The site on this bacterial head-tail adaptor protein poses a problem of mixed chemistry. Exposed aromatic and aliphatic side chains lie on its strands among arginines and glutamines, next to a loop bearing a glutamate. An antibody Fv has to cover the greasy patches without burying polar groups unpaired. All structures and binding effects here are computational predictions, with no experimental measurement behind them.

Target sequence: MPAFSGALDLLFADPNLAQEAWHRDSEGQFTRIRIIMRRNDDVTTFGAARLVSETLRFDVRVSELPAPRPDEQILLGEETFLIQGEPIRDRERLIWTIEAAPA

Starting Fv: VH: QVQLVQSGAEVRKPGASVKVSCKASGDVLSNTMVSWVRQAPGQGLEWMGGILLGADLTNYAQAFQGRVTITANESTSTAYMELSSLRSEDTAIYYCARPGSEGPYFKYWGAGTLVTVSS VL: DIQMTQSPSTLSASIGDRVTITCRASEGIGKYLAWYQQKPGKAPKLLIYKGDTRTSGAPSRFSGSGSGTDFTLTISSLQPDDFATYYCQQTFLLPPTFGGGTKLEIK

Folding the sequences together gives this model.
């Protein structure tokens, strides 16, 4: 269904919804990704100033990041986060939902 | 087989800038950072910063933030390190280094570029 | 930044000796540790990666061990070619910091 993948791509291209980050795998290779942050709750509204101290939950397209694994790194701005636990893939295999904690 | 070829030795006066190049031949692994490491006479190794070739991802050691600029030209597989506001303490050998397929460990090193800062 | 404390700074030893050099990280780095050998006038050379894995160019008398914060490099029977300066480096986080080095000298 091309319409579903096209709509998803528009969401991740929207600078008001998605932001750039980098994934660094265990071999030291970097992949540019776009992530959409998920709210854990209302306390995260100050996140930009306190991002270092909070666990992130975010979505990334499977097409950008086919095989994320626990303990791999996410670089967002000047901060580094470690993927916690197994990434969760949606039923349609289009999106990874990832939790990451400050390194 | 990867080879890193660096530009030749430089002499500068205090306050000047210097730009050193590092060209890779036989690039084995894309999407890894090219790093710059310096070594002052009789001293240890100091990581200065790095850049991912073909991208705007850079990272600098705090000691060099504001004085070092690392750039790259992906089409020529060449990275550059520019250090400004030079002081005599910047006299050192400047190395470029890259990881190989084994992980984020500096498998490939240039031969080094001596930069001498003297009045 | 993760600090790497390397000891001793200088080690005098004789051909045939078994030598051990240590490296301690200020926080856990898993097995993201490299050992380099550097001879005067030459670039460093990667000997050990992943804490304990020799490169194809490293003689079998070199071994690495450790994980987390405490790491060692051992040379089981010192040869003339082994007199050099050795550095550890963590590659877990940016900036990937080096230890201060160990100069291994002939006694």
């Amino acid at each position: 269904m091309p319409a579903f993948s096209g709509a998803l791509d528009l969401l991740f291209a929207d600078p008001n919804l998605a932001q750039e980050a980098w994934h660094r795998d265990s071999e030291g290779q970097f992949t540019r990704i776009r992530i959409i942050m998920r709210r854990n709750d209302d306390v995260t509204t100050f996140g930009a100033a306190r991002l270092v101290s909070e666990t992130l939950r975010f979505d990334v397209r499977v097409s950008e990041l086919p095989a994320p694994r626990p303990d791999e790194q996410i670089l967002l701005g000047e901060e580094t986060f470690l993927i916690q636990g197994e990434p969760i893939r949606d039923r349609e295999r289009l999106i990874w939902t990832i939790e990451a904690a400050p390194a | 087989q990867v080879q890193l070829v660096q530009s030749g030795a430089e002499v500068r006066k205090p306050g000047a800038s210097v730009k050193v190049s590092c060209k890779a031949s036989g690039d084995v692994l894309s999407n890894t950072m090219v790093s710059w490491v310096r070594q002052a006479p009789g001293q240890g190794l100091e990581w200065m910063g790095g850049i991912l070739l073909g991208a705007d991802l850079t990272n600098y050691a705090q000691a060099f933030q504001g004085r070092v600029t690392i750039t790259a030209n992906e089409s020529t597989s060449t990275a550059y390190m520019e250090l400004s506001s030079l002081r005599s303490e910047d006299t050192a050998i400047y190395y470029c280094a890259r990881p190989g397929s084994e992980g984020p460990y500096f498998k490939y090193w240039g031969a080094g570029t001596l930069v001498t800062v003297s009045s | 930044d993760i600090q790497m404390t390397q000891s001793p700074s200088t080690l005098s030893a004789s051909i045939g000796d078994r030598v051990t050099i240590t490296c301690r990280a200020s926080e856990g780095i898993g097995k993201y540790l490299a050992w380099y050998q550097q001879k005067p006038g030459k670039a460093p050379k990667l000997l050990i990666y992943k804490g304990d894995t020799r490169t194809s160019g490293a003689p079998s008398r070199f071994s690495g061990s450790g994980s987390g914060t405490d790491f060692t490099l051992t040379i089981s029977s010192l040869q003339p070619d082994d007199f050099a300066t050795y550095y550890c480096q963590q590659t877990f986080l940016l900036p990937p910091t080096f230890g201060g080095g160990t100069k291994l000298e002939i006694k």

H: and L: mark the antibody's heavy and light chains, and residues without a prefix belong to the target. Numbering runs sequentially along each chain instead of following an antibody scheme.

In the starting design, which is the first lead, H:Leu52, H:Ala55 and H:Leu57 lie against Trp22, and both leucines join H:Met33 on Phe30. H:Pro104 rests on Glu27 and Gly28. In the light chain, L:Phe92 covers Leu82 and L:Leu93 meets Ala103.

## Candidate 1: L:96

Swapping L:proline 96 to tyrosine gives a much poorer predicted binder. The proline, in CDR-L3, has no steady target contact, and the variant cannot be placed with confidence. No lost contact explains this, though replacing a rigid proline with a large aromatic could disturb the loop in this background.

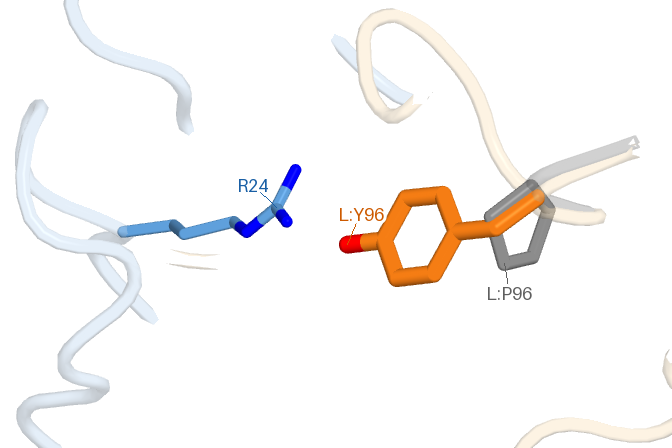
L:proline 96 to tyrosine near Arg24, laid onto the earlier pose, with the old side chain gray, the new one orange and target residues blue. Dashes in these pictures mark polar contacts in a single prediction; the discussion ignores those that don't recur across predictions.

## Candidate 2: H:33, H:54, H:103

H:methionine 33 to tryptophan, H:glycine 54 to alanine and H:glycine 103 to isoleucine together make a far poorer predicted binder. No reliable complex emerges. H:Met33 normally lies on Phe30, H:Gly103 grazes Glu27, and H:Gly54 has no stable contact. All three swaps add bulk, but this candidate cannot assign the blame.

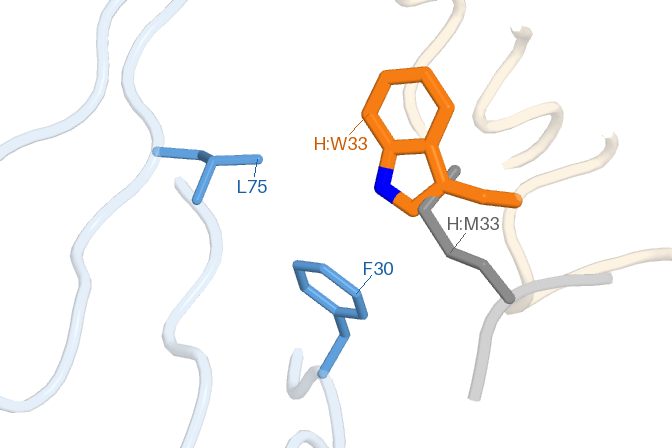
H:methionine 33 to tryptophan, with Phe30 and Leu75.

## Candidate 3: H:31

With H:asparagine 31 to methionine, the Fv is a much poorer predicted binder. The asparagine, in CDR-H1, forms a backbone-to-backbone hydrogen bond with Phe30. Methionine has the same backbone atoms, yet its binding mode is uncertain, so the small polar side chain may help position the loop.

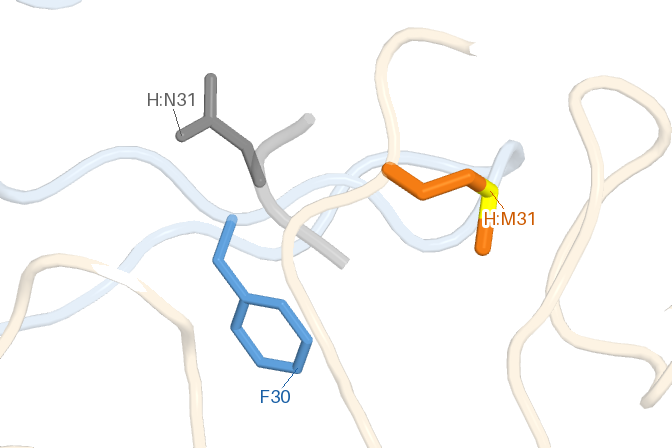
H:asparagine 31 to methionine beside Phe30, laid onto the earlier pose.

## Candidate 4: H:54, H:57, H:101

Combining H:glycine 54 to alanine, H:leucine 57 to phenylalanine and H:serine 101 to tyrosine yields a better predicted binder. H:Phe57, in CDR-H2, keeps the leucine's contacts with Trp22 and Phe30 and also reaches Leu75, as suits a broad ring on a hydrophobic patch. H:Ala54 still has no steady partner, and H:Tyr101 only brushes Glu27, as serine does. The added packing is a plausible cause, but no swap is isolated. All three pass into the current lead.

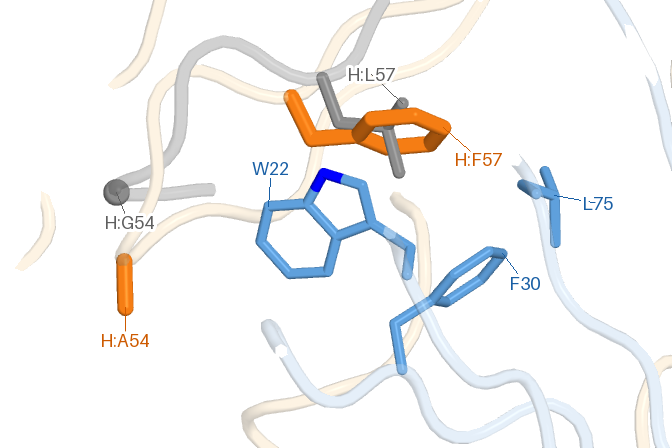
H:leucine 57 to phenylalanine and H:glycine 54 to alanine, with Trp22, Phe30 and Leu75.

## Candidate 5: L:96

On this new background, L:proline 96 to tyrosine makes a better predicted binder. Where proline has no lasting contact, tyrosine hydrogen-bonds to Arg24, and H:Pro104 now lies against that arginine too. A hydroxyl on a long, rigid side chain is well suited to reaching a guanidinium group. The opposite result in candidate 1 suggests that the benefit depends on the heavy-chain swaps made since. L:Tyr96 is carried forward.

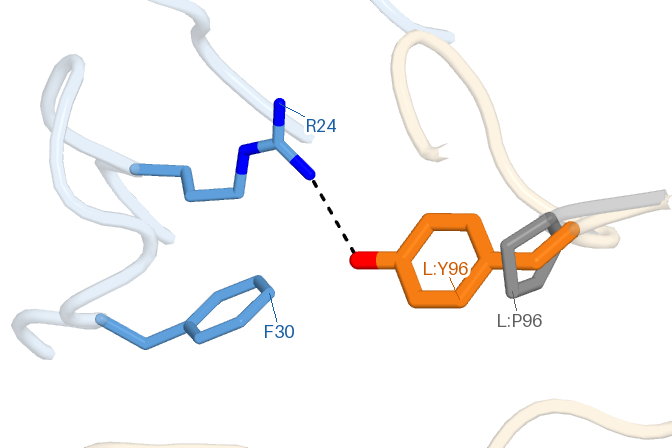
L:proline 96 to tyrosine, with Arg24 and Phe30.

## Candidate 6: H:33, H:103, L:94

A far poorer predicted binder results from H:methionine 33 to phenylalanine, H:glycine 103 to threonine and L:leucine 94 to glutamine. In the current lead, these positions only skim Phe30, Glu27 and Leu75, respectively. The variant has no dependable placement, and such light contacts do not reveal which swap is responsible.

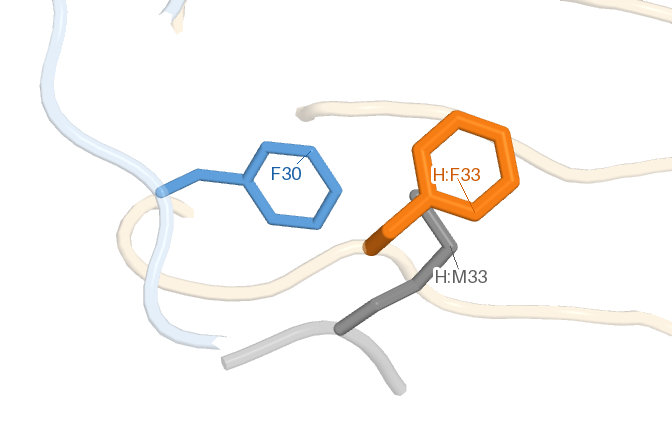
H:methionine 33 to phenylalanine, with Phe30.

## Candidate 7: H:103

Taken alone, H:glycine 103 to isoleucine produces a much poorer predicted binder. The glycine sits in CDR-H3, just touching Glu27, and with isoleucine the complex is no longer confidently modelled. The loop may need glycine's backbone freedom, or lack room for a side chain. This swap could be enough to account for candidate 2.

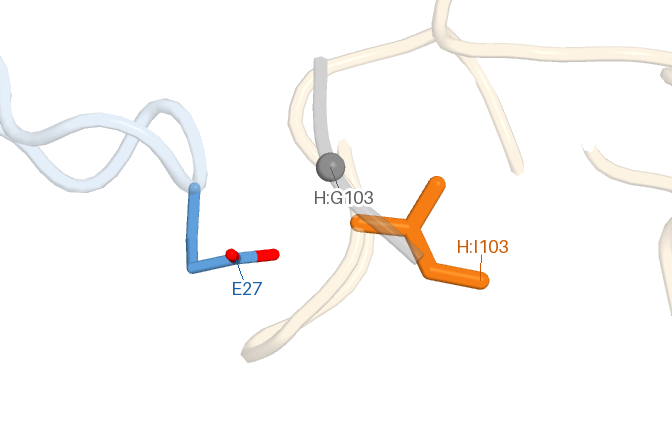
H:glycine 103 to isoleucine, with Glu27.

## Candidate 8: H:31

Changing H:asparagine 31 to tyrosine leaves a far poorer predicted binder. The backbone pairing with Phe30 gives way to an uncertain pose. As with methionine, a larger side chain seems hard to accommodate so close to the target's strand.

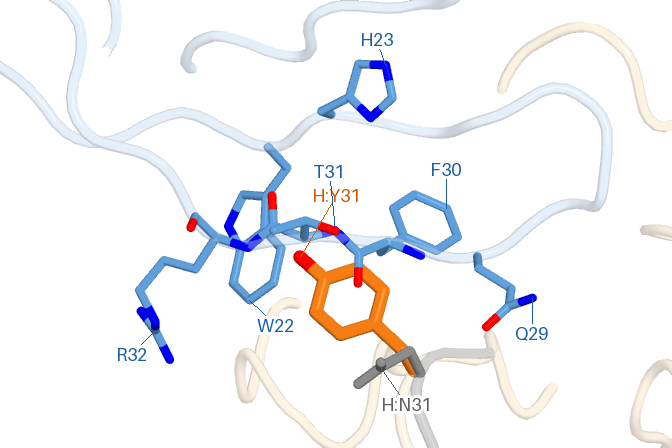
H:asparagine 31 to tyrosine, laid onto the earlier pose, with nearby residues including Gln29, Phe30 and Thr31.

## Candidate 9: H:33, H:34, H:103

The Fv carrying H:methionine 33 to tryptophan, H:valine 34 to leucine and H:glycine 103 to isoleucine is a much poorer predicted binder. Beforehand, H:Met33 grazes Phe30, H:Gly103 grazes Glu27, and H:Val34 has no steady contact. Afterwards there is no trustworthy pose. Since H:Ile103 has that effect by itself, little can be learned about the other two swaps.

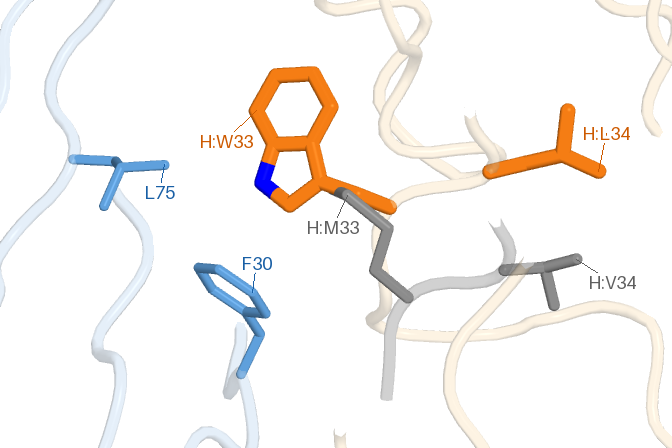
H:methionine 33 to tryptophan and H:valine 34 to leucine, with Phe30 and Leu75.

## Candidate 10: H:52

Shortening H:leucine 52 to valine gives a better predicted binder. Valine stays on Phe30 but gives up Trp22. Nearby H:Ala55 trades its packing on Trp22 for a backbone hydrogen bond to it, and gains contact with Phe30 and Thr31. The smaller side chain probably lets CDR-H2 settle closer to the strands. This candidate becomes the current lead.

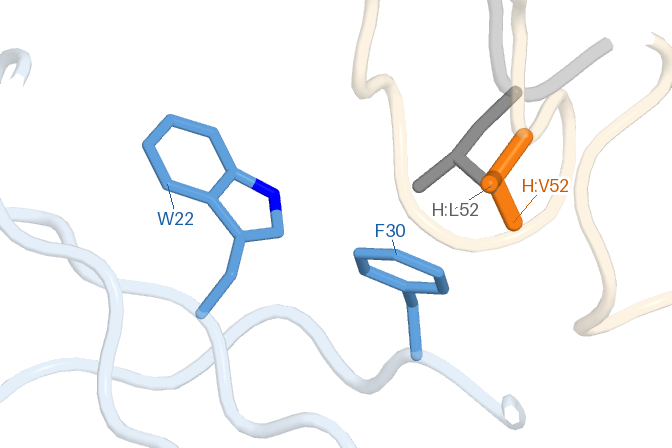
H:leucine 52 to valine, with Trp22 and Phe30.

## Candidate 11: H:32, H:57, L:92

Together, H:threonine 32 to arginine, H:phenylalanine 57 to glutamate and L:phenylalanine 92 to tyrosine make a far poorer predicted binder. The original residues lie on Gln29, the Trp22–Phe30–Leu75 patch and Leu82, respectively, and the variant finds no convincing placement. A carboxylate on that hydrophobic patch is the natural suspect, though it is not tested alone.

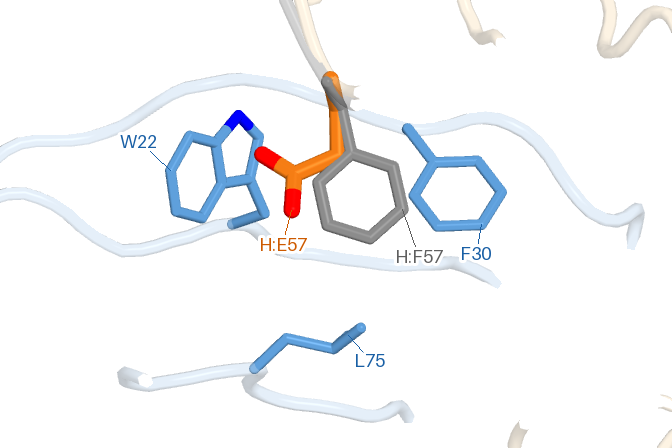
H:phenylalanine 57 to glutamate, laid onto the earlier pose, with Trp22, Phe30 and Leu75.

## Candidate 12: H:56

After H:aspartate 56 to glutamate, the Fv is about as good a predicted binder as the current lead. Aspartate lies against Arg32 and forms a salt bridge with it, whereas the longer glutamate only brushes Arg32 and Trp22. That bridge may contribute little, or the retained negative charge may suffice. H:Asp56 stays.

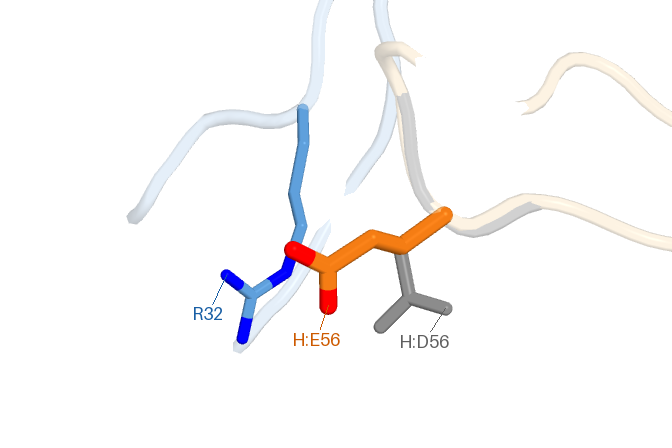
H:aspartate 56 to glutamate, with Arg32.

## Candidate 13: L:94

Trimming L:leucine 94 to alanine results in a much poorer predicted binder. The leucine makes only glancing contact with Leu75, yet without it the pose is unreliable. So slight a contact does not explain the loss, and the leucine may instead support CDR-L3 or neighbouring loops.

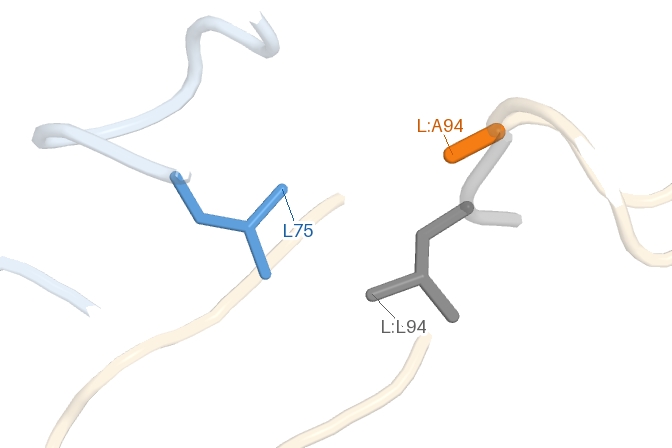
L:leucine 94 to alanine, with Leu75.

## Candidate 14: H:33, H:55, L:96

H:methionine 33 to leucine, H:alanine 55 to leucine and L:tyrosine 96 to leucine add up to a far poorer predicted binder. No confident complex is found. In the current lead H:Met33 rests on Phe30, H:Ala55 fits closely against Trp22, Phe30 and Thr31, and L:Tyr96 bonds to Arg24. Leucine could crowd H:55 and cannot supply the hydroxyl at L:96, but these effects are not separated.

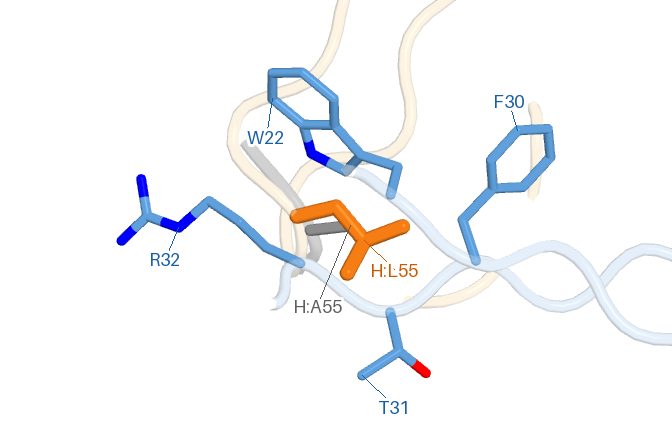
H:alanine 55 to leucine, laid onto the earlier pose, with Trp22, Phe30, Thr31 and Arg32.

## Candidate 15: H:103

Replacing H:glycine 103 with proline makes a poorer predicted binder. Glycine brushes Ser26 and Glu27, and proline only Glu27. H:Asn31 gains a hydrogen bond to Gln29, but H:Pro104 loses its contact with Arg24. Proline may reshape CDR-H3, which fits the idea that this position needs a small, flexible residue.

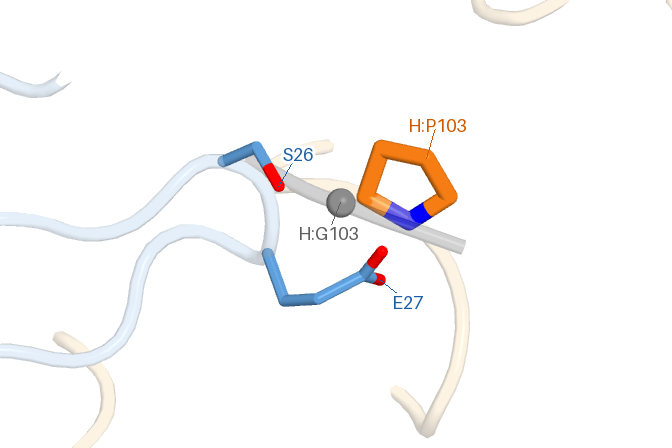
H:glycine 103 to proline, with Ser26 and Glu27.

## Candidate 16: H:31, H:32, L:92

With H:asparagine 31 to aspartate, H:threonine 32 to tyrosine and L:phenylalanine 92 to lysine, the design is a poorer predicted binder. H:Asp31 only grazes Gln29 and Phe30, losing asparagine's packing on the former and backbone bond to the latter. H:Tyr32 lies on Gln29 as threonine does. L:Lys92 keeps the backbone hydrogen bond to Gln73 but no longer covers Leu82. Either position's losses could contribute.

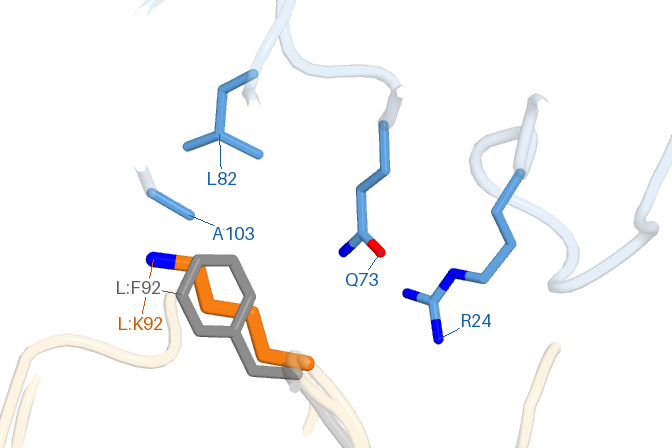
L:phenylalanine 92 to lysine, with Arg24, Gln73, Leu82 and Ala103.

## Candidate 17: L:92

The single swap of L:phenylalanine 92 to asparagine gives a much poorer predicted binder. Phenylalanine covers Leu82 while its backbone bonds to Gln73, and the asparagine variant cannot be positioned reliably. A short polar side chain is a weak substitute against leucine, so the ring probably helps seat CDR-L3.

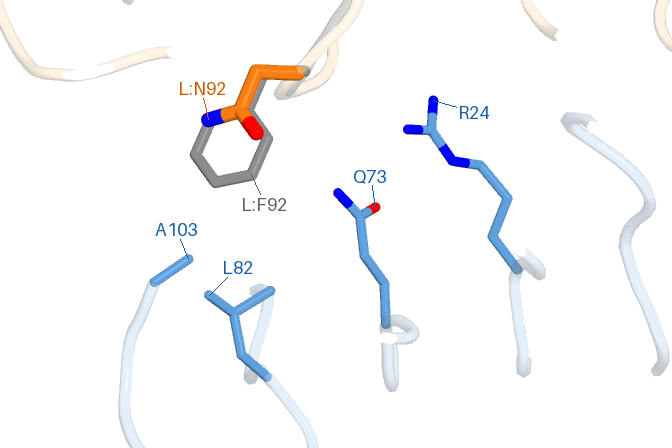
L:phenylalanine 92 to asparagine, laid onto the earlier pose, with Arg24, Gln73, Leu82 and Ala103.

## What the target wants

The best design is candidate 10, a far better predicted binder than the start, with a confidently modelled interface. It carries H:Val52, H:Ala54, H:Phe57, H:Tyr101 and L:Tyr96.

Final Fv: VH: QVQLVQSGAEVRKPGASVKVSCKASGDVLSNTMVSWVRQAPGQGLEWMGGIVLAADFTNYAQAFQGRVTITANESTSTAYMELSSLRSEDTAIYYCARPGYEGPYFKYWGAGTLVTVSS VL: DIQMTQSPSTLSASIGDRVTITCRASEGIGKYLAWYQQKPGKAPKLLIYKGDTRTSGAPSRFSGSGSGTDFTLTISSLQPDDFATYYCQQTFLLPYTFGGGTKLEIK

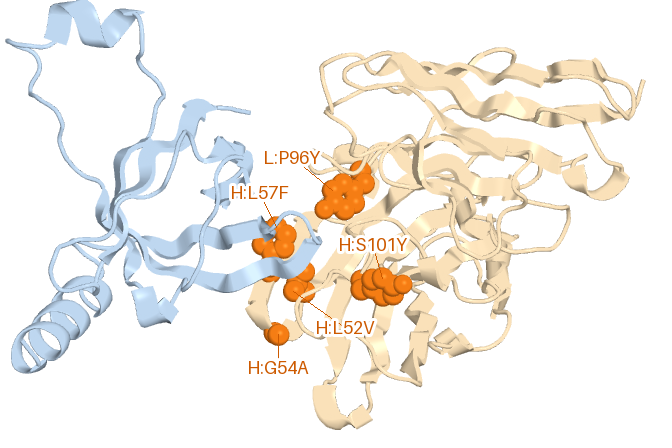
The whole final complex, with the target pale blue, the binder pale orange and side chains that differ from the start as orange spheres.

The predictions favor hydrophobic cover of Trp22, Phe30 and Leu75, with side chains sized to let the backbones meet. That means a compact valine at H:52 beside H:Ala55, which hydrogen-bonds to Trp22. The best design also has an aromatic at H:57 and methionine at H:33, although neither is tested in isolation. Leu82 appears to want the nonpolar ring of L:Phe92, while L:Leu93 covers Thr80 and Ala103.

Among polar partners, the models favor asparagine at H:31, pairing with the Phe30 backbone, and tyrosine at L:96 for Arg24, a gain seen only once the swaps at H:54, H:57 and H:101 are present. Arg24 also receives packing from H:Pro104 and a backbone bond from L:Thr91. Opposite Arg32, either acidic residue serves at H:56.

The predictions argue against bulk at H:31, replacing H:Gly103, shrinking L:Leu94, a small polar residue at L:92 and, less certainly, charge at H:57. H:Gly103 and L:Leu94 hardly touch the target, so sparse contact is no sign that a position is free to change.